Biochemist: The target is a four-helix bundle copper-binding protein from Nitrospirota.

Target sequence: MHQTQQQLSQEMKDCIAACYACAQICNQCSDSMIGLPGAQVEMMQRCIRLCRECADICLQSAAWMSRVSELSERICQLCVDVCDLCAEECARHAQHHALCGPCGQECRRCADACRRMAMAKAA

Starting binder, a 76-residue minibinder: GLTPAEKLARLLVAMRGARNLAELKRYLNQFVAIWFEYVRKKDAGESTDEENAEFQRLMLEFAKDHDKRFMELEAQ

Here is the predicted structure of the unmutated complex.
Amino acid sequence: MHQTQQQLSQEMKDCIAACYACAQICNQCSDSMIGLPGAQVEMMQRCIRLCRECADICLQSAAWMSRVSELSERICQLCVDVCDLCAEECARHAQHHALCGPCGQECRRCADACRRMAMAKAA
Amino acid sequence: GLTPAEKLARLLVAMRGARNLAELKRYLNQFVAIWFEYVRKKDAGESTDEENAEFQRLMLEFAKDHDKRFMELEAQ
């Protein structure tokens, strides 16, 4: 721990909020796909996996940032990579699976916020 | 003006009546725009917990009915 009293910058608070919002919509989106008819759910397999992985990494990133972990920037870089992949995959399905619209857009917003967090320490 | 939940409620009624994929796509685009408004207001603290909960309920209902309608219209 770097300090006994921890303070979150506005940028960190914004990133944490984006991560929680992203995790929520990603879990809602992936869960909505499980009940699809067989051929459709097969087409959505990669999207389901990425949404679940994105939700997981977003929740973990938020937790580490909330504790001002010295590893926050490193986990945020992984979060960026997963969110970018998830957003790209959601875009492929947005017209036939409506939740992929909000989900993909939230993944993009979260990736942008985490990108700023990963770059801030390098400066 | 209307809250994002009120806008989505009206959109849901309209979307259920979509007659072809072009109409459905226009409603989907409006849905995404209303989602952005909802997120912005929620993050700014400009909406109540009740409004946010209602939006979530309507969002899931919209998505379910949209996806069902999409399959119906695509099969025509």

Where is the site?

Structural biologist: On a mostly helical face, where the target's Ile25, Ala98, Leu99 and Pro102 form a nonpolar patch, flanked by Gln28, Gln95, His96, His97, Gln105 and Arg109. The binder's second and third helices lie across it. Every structure and binding outcome here is computed, not measured.

Biochemist: Is the A63I variant predicted to enhance binding?

Structural biologist: No, it reduces predicted binding sharply. The binder's Ala63, in helix 3, rests against the target's Leu99. With isoleucine, no reliable complex emerges, probably because the branched side chain needs more room.

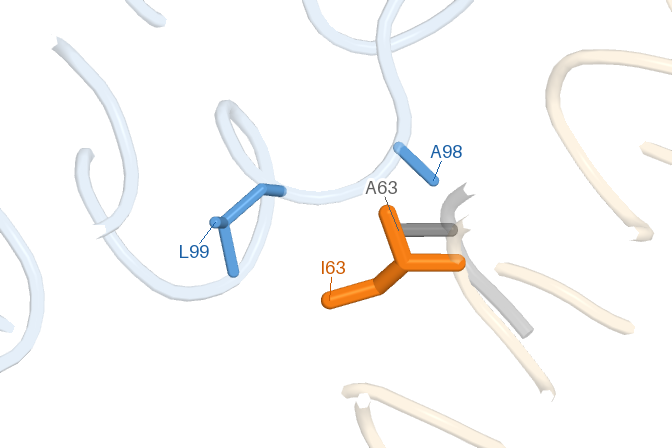
Close-up of A63I near the target's Ala98 and Leu99, with the old side chain gray, the new one orange and target residues blue. These views use one predicted model apiece and draw its polar contacts as dashes; some don't hold up in repeat predictions, and the text doesn't count them.

Biochemist: Gain, loss or no change from M59Y?

Structural biologist: A large predicted loss. The binder's Met59, also in helix 3, lies against the target's Ile25 and Leu99, while the tyrosine variant cannot be placed with confidence. A flexible chain may follow that greasy surface better than a rigid ring.

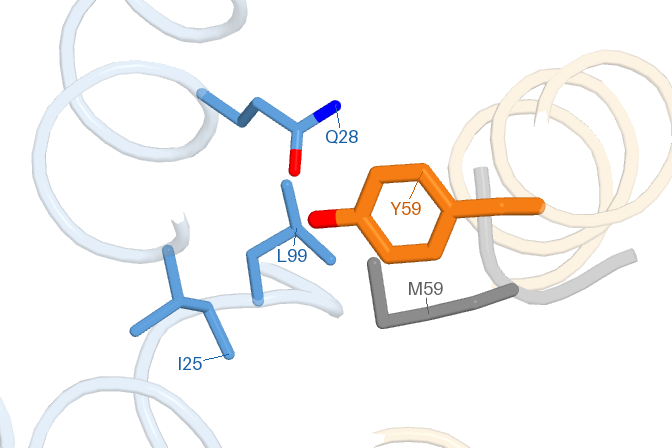
M59Y beside the target's Ile25, Gln28 and Leu99.

Biochemist: I'm tempted to drop L60Q. Would that mean missing a better binder?

Structural biologist: Yes, keep it; it is predicted to bind better and becomes the best design so far. Both side chains only graze the target's Gln28 and Leu99 from helix 3, and the binder's Leu28 loses touch with the target's Gln95. The contacts don't explain the gain.

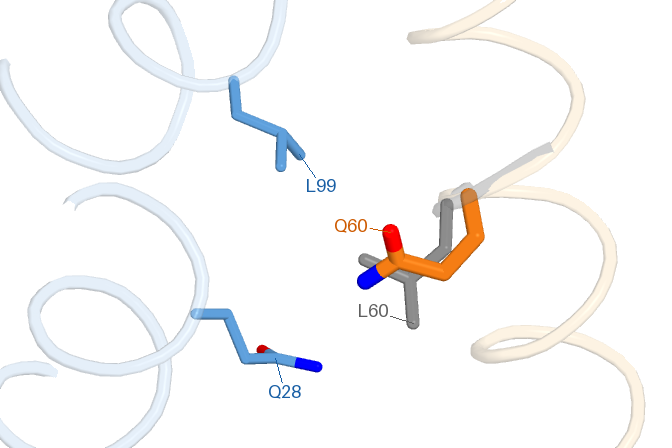
L60Q beside the target's Gln28 and Leu99.

Biochemist: Quickly, on that background, does D67I make the binder bind better?

Structural biologist: No, it is expected to bind far worse. From helix 3, the binder's Asp67 nestles against the target's loop residue His97, hydrogen bonding to it and to the Ala98 backbone. Isoleucine's side chain cannot hydrogen bond, and no dependable pose remains.

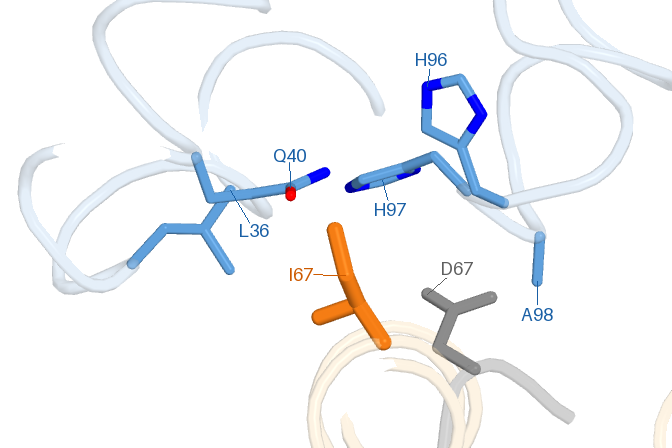
D67I with the target's Leu36, Gln40, His96, His97 and Ala98.

Biochemist: Say what D67H does to the interaction.

Structural biologist: It loosens the modelled interaction greatly, again leaving the placement uncertain. Histidine can hydrogen bond, so polarity alone seems insufficient. The target's His97 and Ala98 backbone probably suit a short carboxylate.

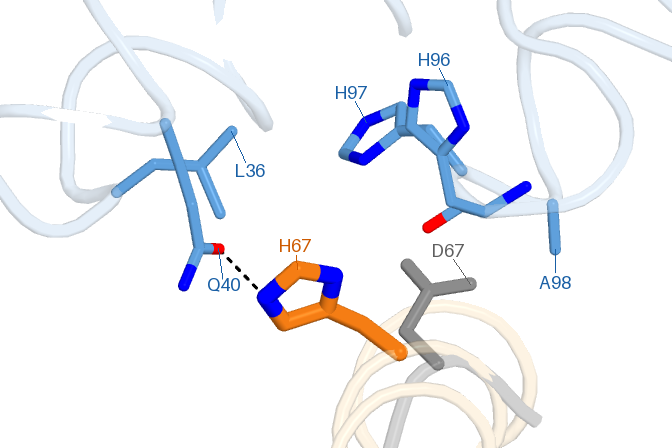
D67H with the target's Leu36, Gln40, His96, His97 and Ala98.

Biochemist: Briefly: F70Y and binding?

Structural biologist: No real predicted effect, so Phe70 stays. At this helix 3 position, either ring leans on the target's Gln95 and His96. The hydroxyl appears to add little.

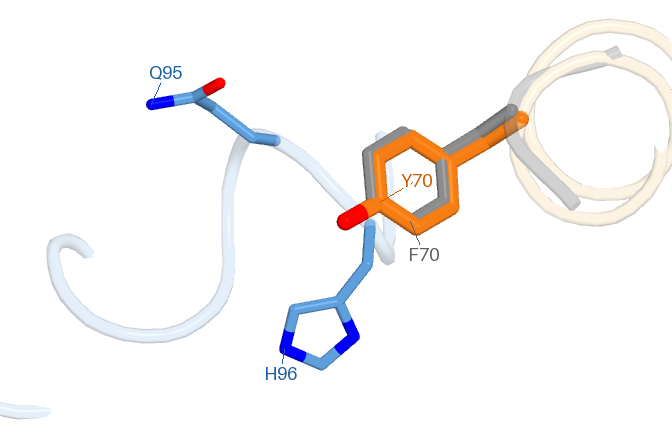
F70Y beside the target's Gln95 and His96.

Biochemist: Does F36M enhance binding?

Structural biologist: Yes, it enhances predicted binding and joins L60Q in the best design so far. In helix 2, the binder's Phe36 touches the target's Gln105 and Arg109, whereas methionine touches only Gln105. The binder's Asp67 also loses its hydrogen bond to the target's His97. A slimmer side chain may sit more easily at this polar edge, but the contacts don't show why it helps.

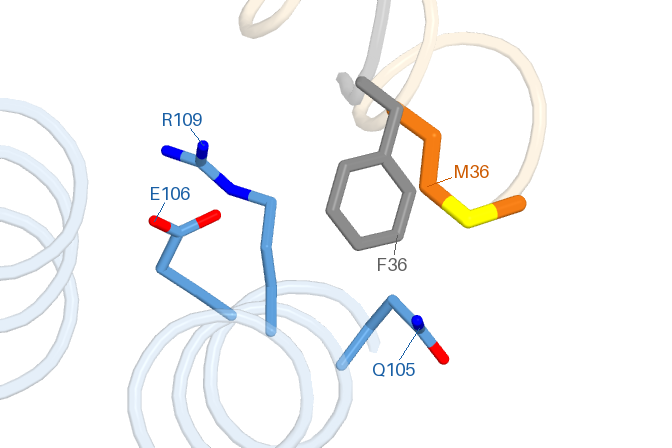
F36M near the target's Gln105, Glu106 and Arg109.

Biochemist: Gain, loss or no change from F70N?

Structural biologist: A heavy computed loss, with no convincing complex. Asparagine is small and polar, and presumably cannot replace the broad face that the binder's Phe70 presents to the target's Gln95 and His96.

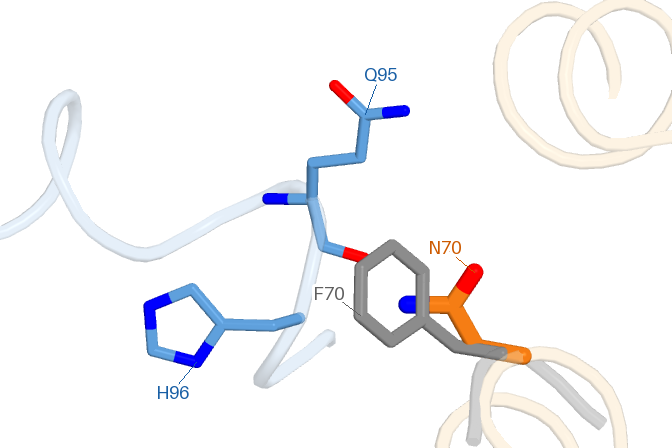
F70N, laid onto the earlier design's pose, beside the target's Gln95 and His96.

Biochemist: Would I miss a better binder by skipping F70Y now that Met36 is in place?

Structural biologist: No, it is predicted to bind about the same. Tyrosine again preserves the contacts with the target's Gln95 and His96, and the binder keeps Phe70.

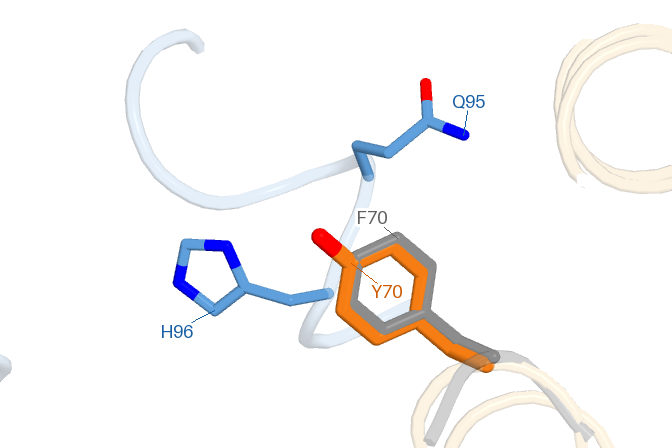
F70Y with the target's Gln95 and His96.

Biochemist: Does F70L make it bind better?

Structural biologist: No, predicted binding is much worse, and the pose is no longer trustworthy. Leucine is hydrophobic but has no ring. Taken with asparagine and tyrosine, that suggests the target's Gln95 and His96 favor a flat aromatic partner.

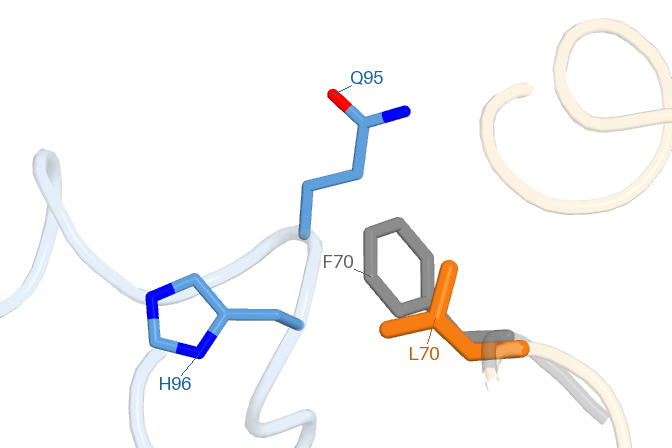
F70L, laid onto the earlier design's pose, beside the target's Gln95 and His96.

Biochemist: Tell me what L28I does to the interaction.

Structural biologist: Nothing notable; the modelled interaction holds, and Leu28 stays. This helix 2 leucine covers the target's Ala94 and Ala98, while isoleucine reaches only Ala98. Meanwhile the binder's Lys25 meets the target's Gln95, its Phe62 meets Ala98, and its Asp67 regains the hydrogen bond to His97. These shifts may offset one another.

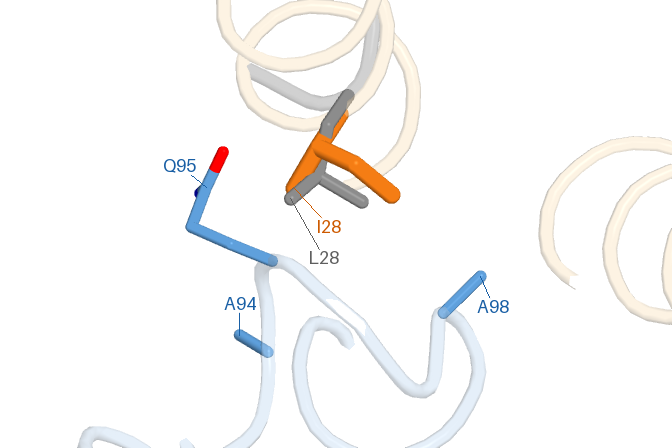
L28I near the target's Ala94, Gln95 and Ala98.

Biochemist: Briefly: Q60M and binding?

Structural biologist: Essentially no predicted effect, so Gln60 remains. Where glutamine skims the target's Gln28 and Leu99, methionine settles against Leu99, and the binder's Trp35 picks up the target's Glu106. Extra contact need not help, and since methionine matches glutamine, polarity is unlikely to be why glutamine outdoes leucine.

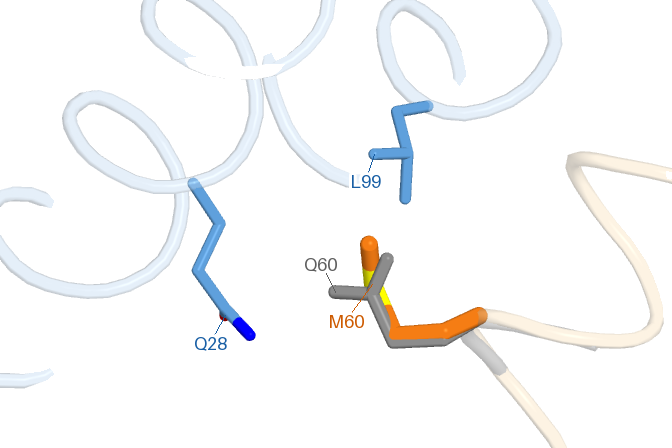
Q60M beside the target's Gln28 and Leu99.

Biochemist: Does the D43E variant enhance binding?

Structural biologist: Yes, in the prediction it does, and it becomes the best design so far, retaining Gln60 and Met36. From helix 2, either acid touches the target's Ala17 and forms a salt bridge with its Arg109. The partners are unchanged, so I can only infer that glutamate's longer reach gives better geometry.

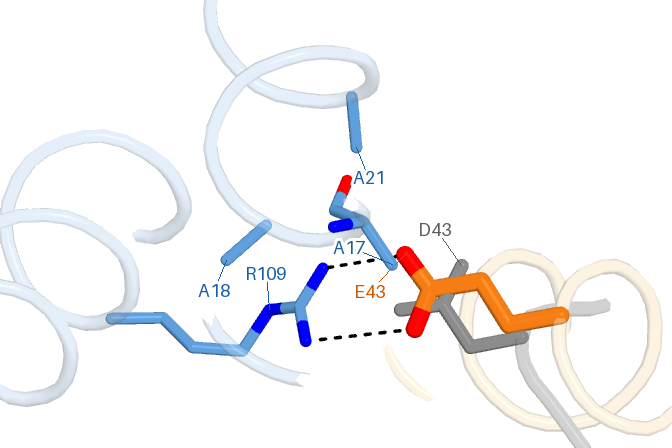
D43E near the target's Ala17, Ala18, Ala21 and Arg109.

Biochemist: Gain, loss or no change from H66L?

Structural biologist: A large predicted loss, although leucine, like the binder's His66 in helix 3, touches the target's Ala98. The binder's Phe31, Phe62 and Asp67 gain contacts with the target's Leu99, Ala98 and Leu36, respectively. Its Leu28, Val32 and Glu43 lose the target's Ala94, Gln105 and Ala17. Histidine may help seat the binder so that helix 2 stays fully engaged.

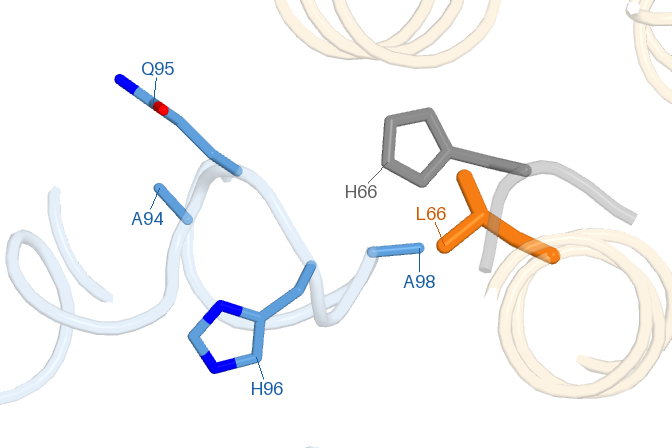
H66L near the target's Ala94, Gln95, His96 and Ala98.

Biochemist: I'm tempted to drop F31R. Would I miss a better binder?

Structural biologist: No, drop it; predicted binding declines steeply, with no credible pose. The binder's Phe31, in helix 2, covers the target's Ala98 and Pro102. Arginine would bring a charge onto that nonpolar patch, which is probably costly.

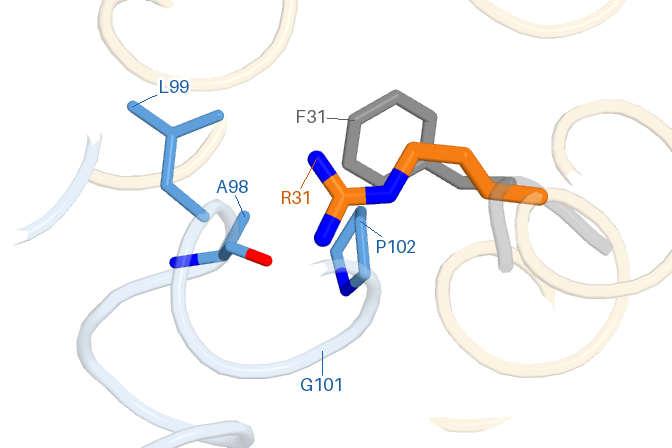
F31R, laid onto the earlier design's pose, near the target's Ala98, Leu99, Gly101 and Pro102.

Biochemist: And does F31Y make it bind better?

Structural biologist: No, it is expected to bind far worse. The pose shifts: tyrosine keeps the target's Pro102 but trades Ala98 for Leu99, and the binder's Leu28 loses the target's Ala94. This spot seems to have little room for added length or polarity, even a hydroxyl.

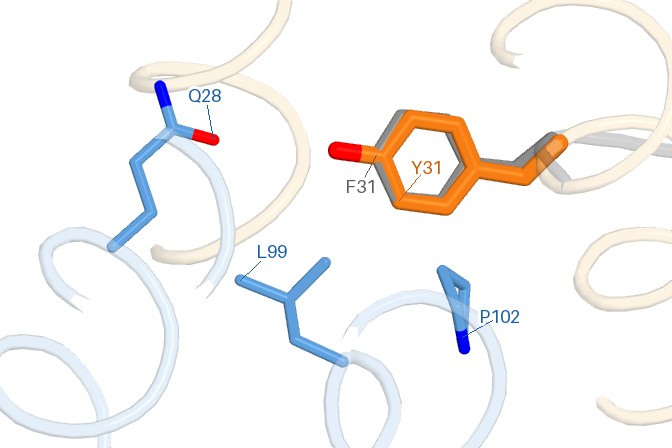
F31Y, with the old binder laid onto the new pose, near the target's Gln28, Leu99 and Pro102.

Biochemist: Say what A63M does to the interaction.

Structural biologist: It loosens the modelled interaction greatly. Methionine keeps alanine's contact with the target's Leu99 and adds its Ser32, while the binder's Phe62 gains the target's Ala98. Those additions don't explain a loss, but together with isoleucine, the result suggests that bulk here hinders a close fit.

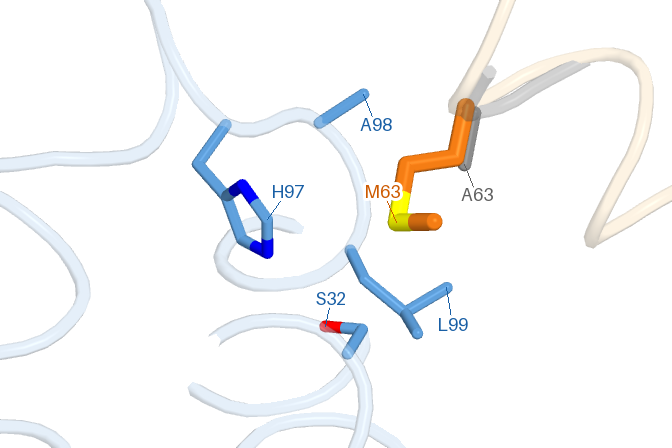
A63M near the target's Ser32, His97, Ala98 and Leu99.

Biochemist: Which design is best overall?

Structural biologist: The one carrying L60Q, F36M and D43E. It is predicted to bind far better than the start, with a confidently modelled interface.

Final sequence: GLTPAEKLARLLVAMRGARNLAELKRYLNQFVAIWMEYVRKKEAGESTDEENAEFQRLMQEFAKDHDKRFMELEAQ

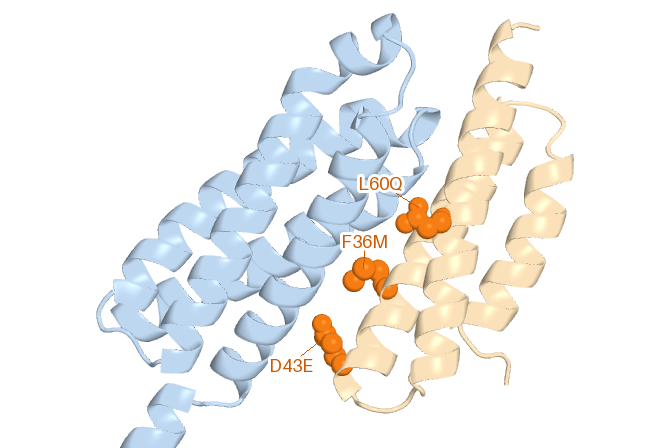
The whole final complex, with the target pale blue, the binder pale orange and side chains that differ from the start as orange spheres.

Biochemist: So what does this target want from a binder?

Structural biologist: The predictions favor a snug nonpolar center: the binder's Phe31 on the target's Ala98 and Pro102, a flexible Met59 on Ile25 and Leu99, and a small Ala63 against Leu99. Around it, they favor Asp67 hydrogen bonding to the target's His97 and Ala98 backbone, His66 on Ala98, and an aromatic residue at 70 against Gln95 and His96.

Toward the target's Gln105 and Arg109, they prefer methionine to phenylalanine at binder position 36, and glutamate to aspartate at 43. Position 28 accepts leucine or isoleucine, and 60 glutamine or methionine. The binder's Val32, Trp35 and Gln56 also meet the target, but no variant probes them.

In the binder, the predictions argue against bulk at 63, tyrosine at 59, charge or a hydroxyl at 31, leucine at 66, and giving up the carboxylate at 67 or the ring at 70.